Antibody variants against a HigA family antidote protein

The site on this bacterial addiction module antidote protein, a member of the HigA family, posed a problem of mixed chemistry. Aliphatic and aromatic side chains lay beside acidic ones, so an antibody Fv had to cover a greasy surface while leaving the nearby carboxylates with water or a polar partner. All structures and binding outcomes described here were computed, and none came from an experiment.

Target sequence: MYSLKRKPTHPGEILKKDFLEPLELTQTALAKELNTTFRTINELMNEKRNISPEMAIKLSRYFGTTVELWLNLQNQYDIHKINAKKSKTLERIKPYCKTHGKAA

Starting design: VH: QITLKESGPTLVKPTQTLTLTCTFSGFSIATTGVTASWIRQPPGKALEWLALIFRSDVEINNPSLKSRLTVTKDTSKNQVVLTMTNMDPVDTATYYCARVEKKFIMAYWGQGTLVTVSS VL: DIQMTQSPSSLSTSVGDRVTITCRASQGISSFLAWYQQKPGKAPKLLIYEASKLQSGVASRFSGSGSGTDFTFTISSLQPEDVATYFCQQSARMPWTFGQGTKLEIK

In silico complex, binder last:
């Protein structure tokens, strides 16, 4: 059974605290190496921008991680954020019943 | 003074799951956090990096081990734990834990623990 | 994966001699290279980080140089206590990888 009990860390915070700070790598230097803008990196680090698949590929190539590392971090953050809202629209969705499915 | 000590079984049978514990002394991983790495060395062979767990609890494993590895923290016991599934005789090695410093420097190592995998 | 190739694989020389060990990376790693000393039955000991920076508490006879793909580790004047295996490690890209080691002995 899959369940997240705590707020997952935004991938921008992971990039900031686990990669840039320990490596003493500036946002400007990273933007140059990834062939992107300082604003893009800054917004990611400040949790104002999500990691796109393209950015995940760039980060994986530069740091030697998997692409899935970044995409999974983003997905976990997004799922948590959606669940915390407790949308009534989402709560109305009923589980598919196996007997219902067999009627096809 | 900061020290690390690996503990766990010294003999494991093929297919079993290995659990190793790295216990930190001289600082609190709950208070300060830790980035920790696991490394192994088969007898007479080169060192092989296994995994890293960041201060954030994000884990990166060596892809050559095909997701056999899990690294977790037990902050109440000041420990980092390695779990490795489906052990095989080729996994016989001395296993080390290390604390990772800035610039990804492994400056603090445990003494190592030899794990033998045989019937 | 970045492969690290050391040369020579073993070396026998005299006390007081200059020792040189080389390490080649299969891809550029800038200066993200460390050198370790390992004595039998002991954990590795970090000597050099960032290719050329001496770790605190390490004797000044040890040094490193290089960047990119070609790196050199030097012991300026071999001492009896320097008998060990030496190896390089890159931290530029994961998985982090180690050289196969150079076993240093005294004649």
């Amino acid at each position: 059974m899959y369940s997240l009990k705590r707020k997952p860390t935004h991938p921008g915070e992971i990039l900031k605290k686990d990669f840039l700070e320990p490596l003493e790598l500036t946002q400007t230097a990273l933007a140059k190496e990834l062939n992107t803008t300082f604003r893009t990196i800054n917004e990611l680090m400040n949790e104002k921008r999500n990691i796109s698949p393209e950015m995940a590929i760039k980060l994986s190539r530069y740091f030697g991680t998997t692409v899935e590392l970044w995409l999974n971090l983003q997905n976990q953050y997004d799922i948590h954020k959606i669940n915390a809202k407790k949308s009534k629209t989402l709560e109305r969705i009923k589980p598919y019943c196996k007997t219902h499915g067999k009627a096809a | 003074q900061i020290t690390l000590k690996e503990s766990g079984p010294t003999l494991v049978k093929p297919t079993q799951t290995l659990t190793l514990t790295c216990t930190f002394s001289g600082f609190s991983i709950a208070t300060t956090g830790v980035t920790a790495s696991w490394i192994r060395q088969p007898p007479g062979k080169a060192l092989e990096w296994l995994a890293l767990i960041f201060r954030s609890d994000v884990e990166i494993n060596n892809p050559s081990l095909k997701s056999r590895l899990t690294v977790t923290k037990d902050t109440s016991k000041n420990q980092v734990v390695l779990t490795m599934t489906n052990m095989d005789p080729v996994d016989t090695a001395t296993y080390y834990c290390a604390r990772v410093e800035k610039k990804f420097i492994m400056a603090y190592w445990g003494q190592g623990t030899l794990v033998t995998v045989s019937s | 994966d970045i492969q690290m190739t050391q040369s020579p694989s073993s070396l026998s020389t005299s006390v007081g001699d200059r020792v040189t060990i080389t390490c080649r990376a299969s891809q550029g790693i800038s200066s993200f290279l460390a050198w370790y000393q390992q004595k039998p039955g002991k954990a590795p000991k970090l000597l050099i980080y960032e290719a050329s920076k001496l770790q605190s508490g390490v004797a000044s006879r040890f040094s490193g140089s290089g960047s990119g793909t070609d790196f050199t580790f030097t012991i300026s004047s071999l001492q009896p206590e320097d008998v060990a295996t030496y190896f390089c490690q890159q931290s530029a890209r994961m998985p982090w990888t180690f050289g196969q080691g150079t076993k240093l002995e005294i004649k």

Binder residues carry the prefix H: for the heavy chain or L: for the light chain, and target residues carry none. Numbering is sequential along each chain.

In the starting model, CDR-H2 set H:Phe54 against Asp18 and Phe19, H:Val58 against Ile14 and H:Ile60 against Leu69, while H:Ser56 hydrogen-bonded to Asp18. In CDR-H3, H:Lys103 made a backbone hydrogen bond with Pro22, lay along Leu23 and Glu24, and formed a salt bridge with Glu24. Its neighbour H:Phe104 covered Pro22 and Leu23.

The first variant combined H:phenylalanine 54 to leucine, H:valine 100 to threonine and H:lysine 102 to glycine. The phenylalanine had rested on Asp18 and Phe19, the valine had made no lasting contact, and the lysine had grazed Pro22 and Glu24. The model said these edits weakened the interface relative to the start. It gave no reliable pose, and the loss could not be assigned to any one edit.

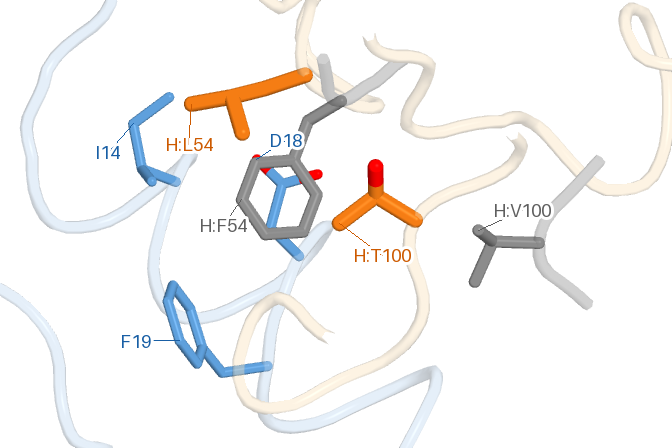
H:phenylalanine 54 to leucine and H:valine 100 to threonine are shown with Ile14, Asp18 and Phe19, with old side chains gray, new ones orange and target residues blue. Each close-up shows one of several predicted models, with close polar atoms joined by dashes; the discussion ignores those that don't recur across predictions.

The edit H:phenylalanine 104 to methionine replaced the ring over Pro22 and Leu23. This binder was a far weaker predicted hit than the start, and its position on the target was uncertain. Methionine is also hydrophobic, so the loss suggested that the flat, rigid shape of the ring mattered.

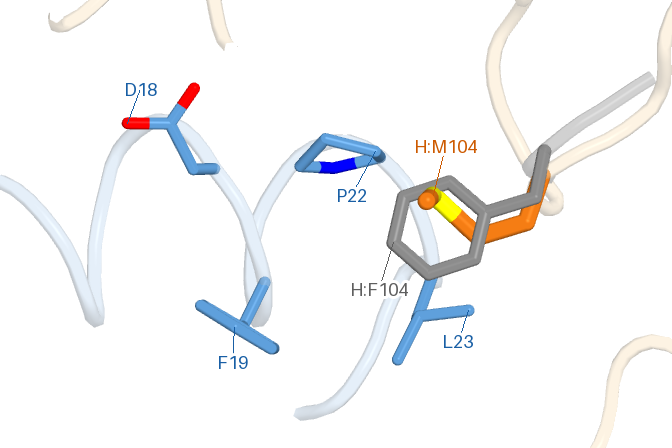
H:phenylalanine 104 to methionine is shown with Asp18, Phe19, Pro22 and Leu23.

Next, H:serine 56 to phenylalanine was paired with L:alanine 92 to tyrosine in CDR-L3. The serine had bonded to Asp18, and the alanine had brushed Tyr62 and Phe63. When it came to this pair, predicted binding got far worse, and no dependable pose emerged. Loss of the serine hydroxyl or crowding by either new ring could have been responsible.

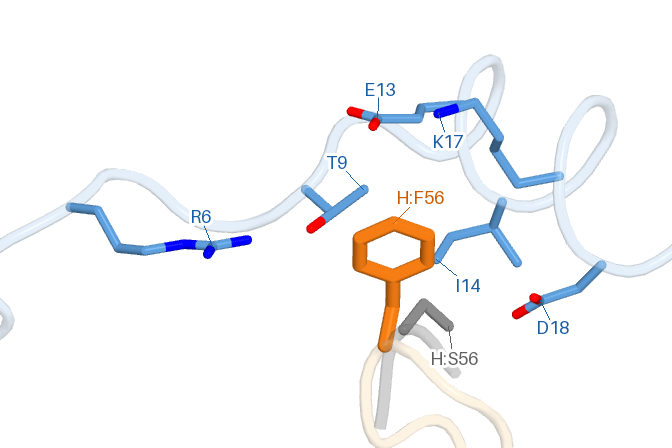
H:serine 56 to phenylalanine is shown with target residues including Ile14, Lys17 and Asp18.

The edit H:isoleucine 60 to serine changed the CDR-H2 side chain that leaned on Leu69. Swapped into the starting design, it severely impaired modelled binding and left the pose unresolved. A small polar serine probably could not replace the nonpolar contact between isoleucine and leucine.

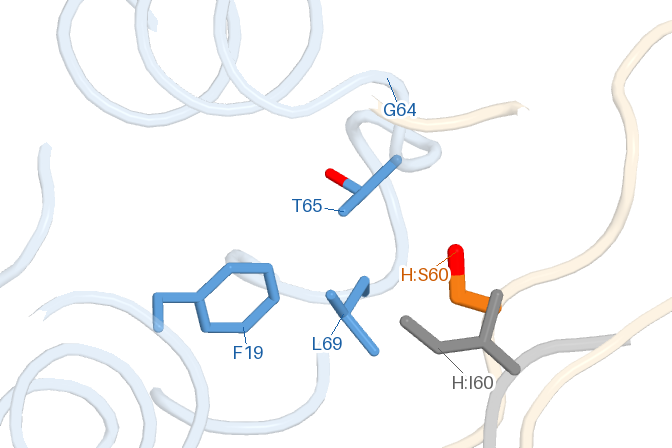
H:isoleucine 60 to serine is shown with Phe19, Gly64, Thr65 and Leu69.

Another variant joined H:serine 56 to alanine with H:phenylalanine 104 to leucine, altering both the hydrogen-bond partner of Asp18 and the ring on Pro22 and Leu23. According to the model, the interface weakened greatly. No trustworthy structure was obtained, and either the missing hydroxyl or the missing ring might have accounted for the drop.

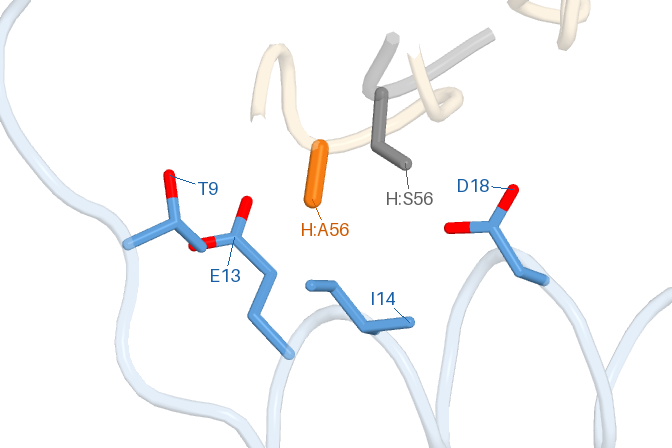
H:serine 56 to alanine is shown with Thr9, Glu13, Ile14 and Asp18.

Then H:phenylalanine 54 to leucine was made alone, at the contact with Asp18 and Phe19. The resulting binder was a weaker predicted hit than the start and could not be placed with confidence. Leucine probably covered this part of the helix less fully than the broader ring had.

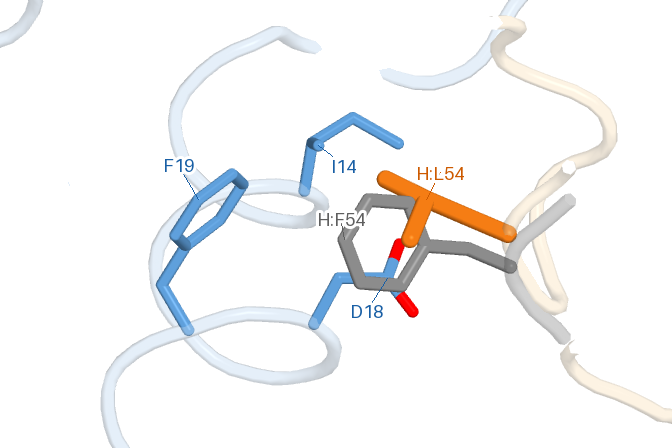
H:phenylalanine 54 to leucine is shown with Ile14, Asp18 and Phe19.

The same edit, H:phenylalanine 54 to leucine, was next combined with H:methionine 106 to leucine in CDR-H3 and L:phenylalanine 32 to arginine in CDR-L1. Unlike the ring on Asp18 and Phe19, the methionine had had no steady partner on the target, and L:Phe32 had only skimmed Leu23. With these three edits, predicted binding got better, and the variant became the best design so far.

H:Leu54 rested on Asp18, H:Leu106 made no steady contact, and L:Arg32 lightly touched Leu23 and Leu25. Since H:Leu54 alone had been unfavorable, one or both companion edits presumably outweighed it, although the contacts did not show how. All three were carried forward.

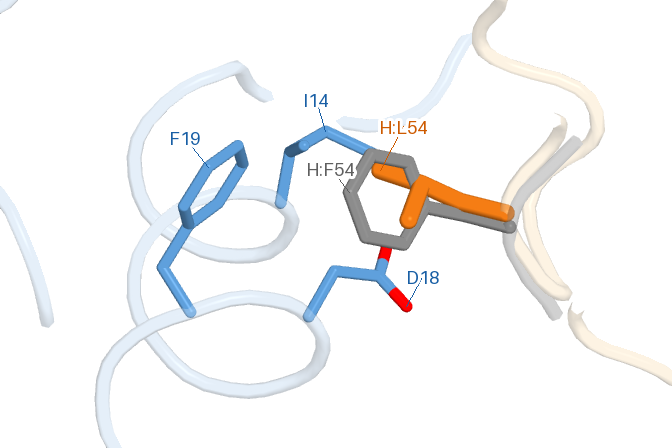
H:phenylalanine 54 to leucine is shown for this variant beside Ile14, Asp18 and Phe19.

On that background, H:leucine 54 to lysine put a positive charge where leucine had met Asp18. Swapped into the best design so far, it sharply impaired predicted binding, and no reliable pose remained. Any attraction to the aspartate was perhaps too small to pay for holding a charge near the nonpolar Phe19.

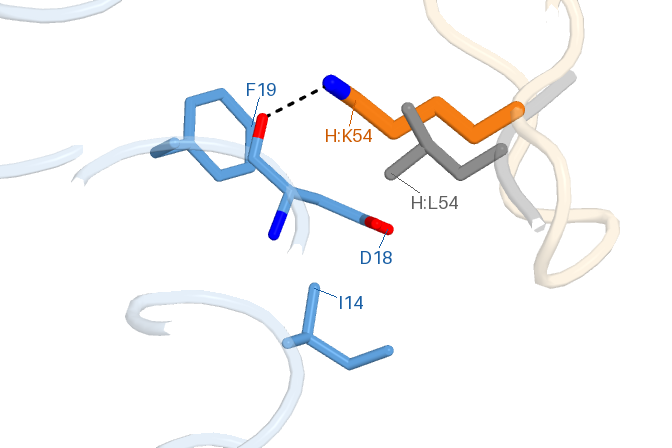
H:leucine 54 to lysine is shown with Ile14, Asp18 and Phe19.

The next variant carried H:phenylalanine 104 to isoleucine, L:arginine 93 to threonine and L:proline 95 to serine. The ring had covered Pro22 and Leu23, the arginine had grazed Arg61, Tyr62 and Phe63, and the proline had just reached Gly64. The model indicated a much weaker interface, without a settled pose. Branched isoleucine may have fitted poorly in place of the ring, but the CDR-L3 edits could also have contributed.

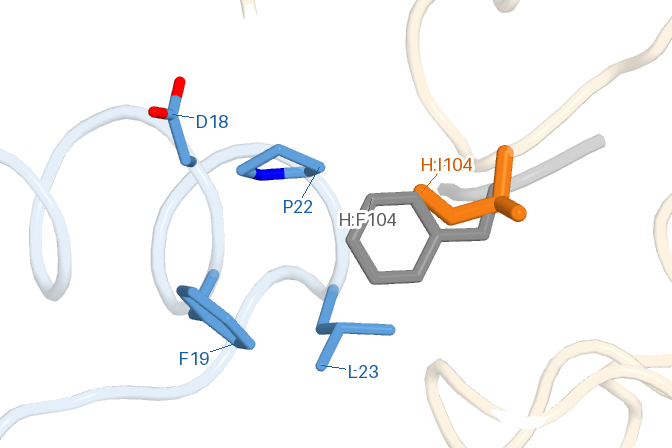
H:phenylalanine 104 to isoleucine is shown with Asp18, Phe19, Pro22 and Leu23.

H:aspartate 57 to glycine was then tried with H:phenylalanine 104 to methionine. The aspartate had made glancing contact with Arg6, while the ring had sat on Pro22 and Leu23. This binder was a far weaker predicted hit than the best design so far, and its pose was doubtful. The methionine had already been costly alone, which made it the likelier cause.

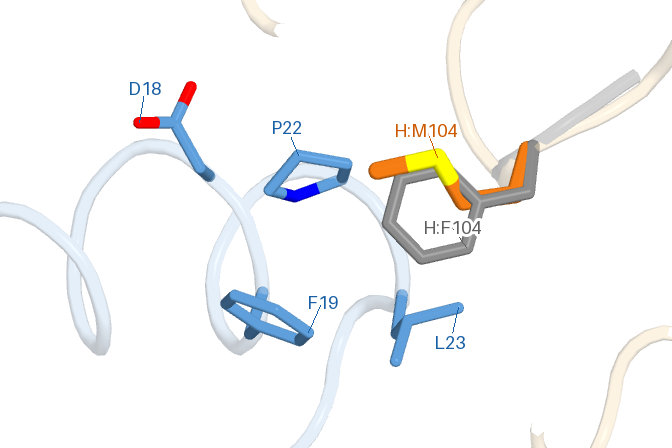
H:phenylalanine 104 to methionine is shown with Asp18, Phe19, Pro22 and Leu23, with the variant laid onto the earlier design's pose.

H:phenylalanine 104 to serine came with L:arginine 93 to histidine, changing the cover over Pro22 and Leu23 and the faint contact with Arg61, Tyr62 and Phe63. For this pair, computed binding got far worse, and no credible placement was found. Serine would offer little nonpolar surface to proline and leucine, though its effect was not separated from that of the histidine.

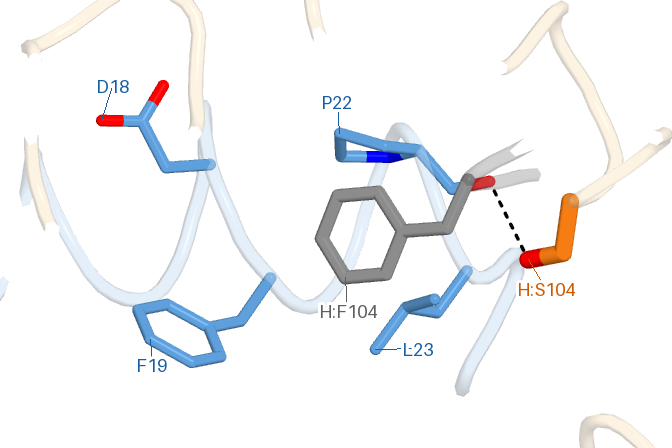
H:phenylalanine 104 to serine is shown with Asp18, Phe19, Pro22 and Leu23.

H:leucine 54 to asparagine and L:arginine 93 to glutamine replaced the side chains that had rested on Asp18 and brushed Arg61 through Phe63, respectively. Introduced into the best design so far, they impaired predicted binding. The Fv took a different pose, in which H:Asn54 hydrogen-bonded to Asp18 and L:Gln93 both lay against Thr66 and hydrogen-bonded to it. These bonds apparently did not make up for leaving the earlier arrangement, perhaps because amides must give up bonds to water to form them.

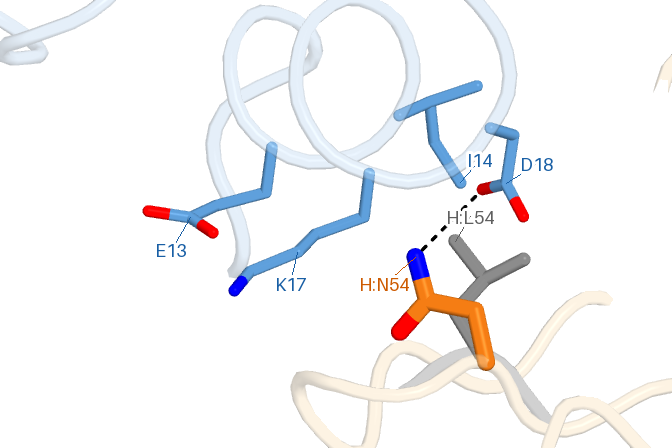
H:leucine 54 to asparagine is shown with Glu13, Ile14, Lys17 and Asp18, with the old binder laid onto the new pose.

The edit L:methionine 94 to phenylalanine changed a CDR-L3 residue that had lain against Phe19 and Gly64 and shared a backbone hydrogen bond with Phe63. The model said it strengthened the interface greatly, and the variant became the best design so far. L:Phe94 kept the backbone bond and settled against Gly64 and Thr65, while L:Arg93 now pressed on Phe63. Glycine leaves the backbone exposed, and a rigid, flat ring probably suited that stretch of loop better than flexible methionine.

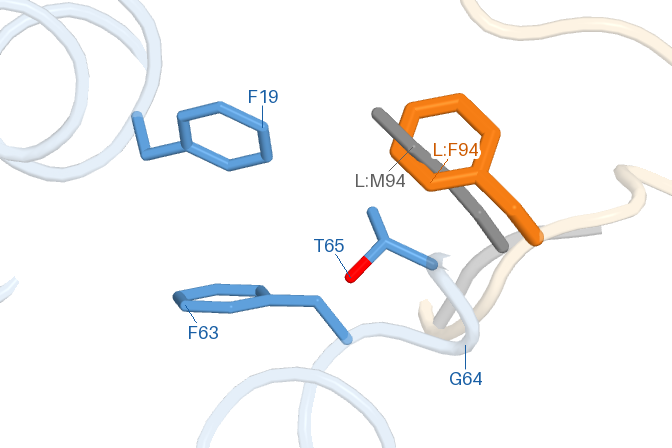
L:methionine 94 to phenylalanine is shown with Phe19, Phe63, Gly64 and Thr65.

With L:Phe94 retained, a variant added H:leucine 54 to tyrosine, H:lysine 103 to tyrosine and L:alanine 92 to phenylalanine. The leucine by then touched both Asp18 and Phe19, the lysine held Pro22, Leu23 and Glu24, and the alanine skimmed Tyr62 and Phe63. This binder was a far weaker predicted hit than the best design so far.

The pose shifted. H:Tyr54 met Phe19 and Phe63 and bonded to the Phe63 backbone, H:Tyr103 made a backbone bond with Leu23 and lay on Leu25, and L:Phe92 found no steady partner. H:Arg55, H:Ser56 and H:Ile60 gained packing against Pro22, Asp18 and Gly64, respectively. However, the Glu24 salt bridge was lost, along with the H:Ser56 hydrogen bond and the contacts of H:Val58 with Ile14 and H:Ile60 with Leu69. Together, the added rings may have pushed the loops out of register.

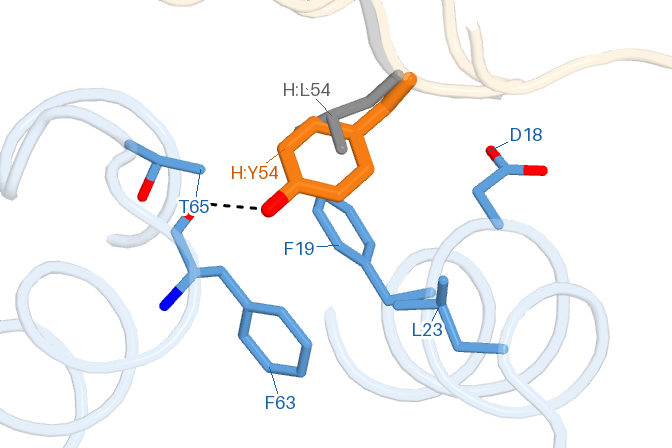
H:leucine 54 to tyrosine is shown with Asp18, Phe19, Leu23, Phe63 and Thr65, with the old binder laid onto the new pose.

H:leucine 54 to phenylalanine was paired with L:proline 95 to leucine. The leucine had rested on Asp18 and Phe19, and the proline at this stage had no lasting contact. When it came to these edits, predicted binding got better, and both were kept. H:Phe54 covered the same two residues, L:Leu95 grazed Gly64, and L:Phe94 lost its contact with Thr65. A benefit from the ring agreed with the earlier single edit at H:54, but a contribution from L:Leu95 could not be excluded.

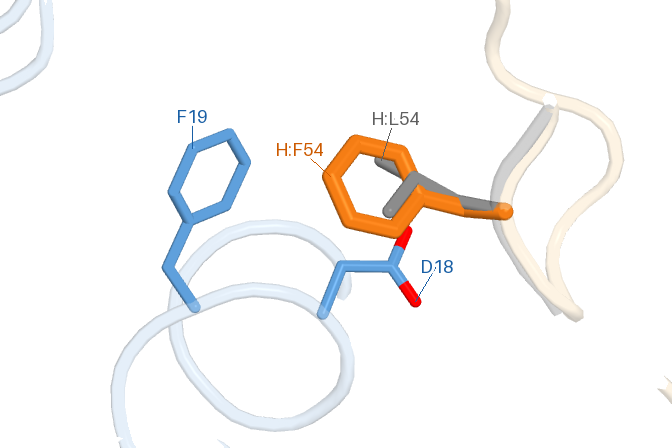
H:leucine 54 to phenylalanine is shown with Asp18 and Phe19.

That variant was the best overall, with a confidently modelled interface and far better predicted binding than the start. It differed from the start by H:Leu106, L:Arg32, L:Phe94 and L:Leu95.

Final design: VH: QITLKESGPTLVKPTQTLTLTCTFSGFSIATTGVTASWIRQPPGKALEWLALIFRSDVEINNPSLKSRLTVTKDTSKNQVVLTMTNMDPVDTATYYCARVEKKFILAYWGQGTLVTVSS VL: DIQMTQSPSSLSTSVGDRVTITCRASQGISSRLAWYQQKPGKAPKLLIYEASKLQSGVASRFSGSGSGTDFTFTISSLQPEDVATYFCQQSARFLWTFGQGTKLEIK

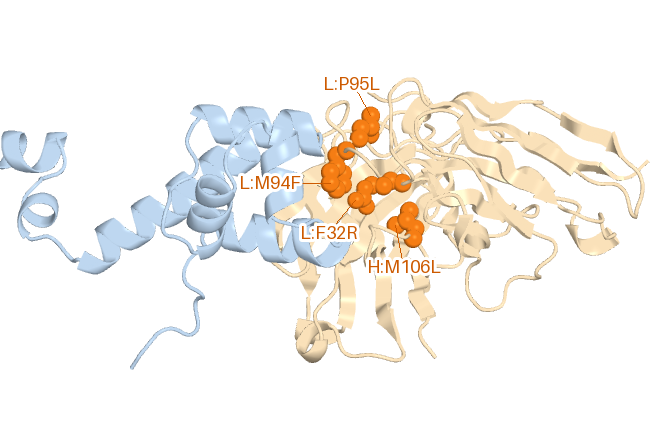
The whole final complex is shown with the target pale blue, the binder pale orange and the side chains that differ from the start as orange spheres.

The predictions favored phenylalanine at three binder positions: H:54 against Asp18 and Phe19, H:104 against Leu23, and L:94 against Gly64, with its backbone bonded to Phe63. They also favored a nonpolar side chain at H:60, where isoleucine met Leu69. The best design retained H:Val58 on Ile14 and Leu69, the small hydroxyl of H:Ser56 for Asp18, the charge of H:Lys103 for Glu24, and L:Arg93 along Tyr62 and Phe63, although none of these was edited alone. The predictions went against lysine at H:54, serine at H:60 and every variant that gave up the ring at H:104. They also disfavored the variants that added several bulky rings at once, and those that gained new hydrogen bonds at the cost of the established pose.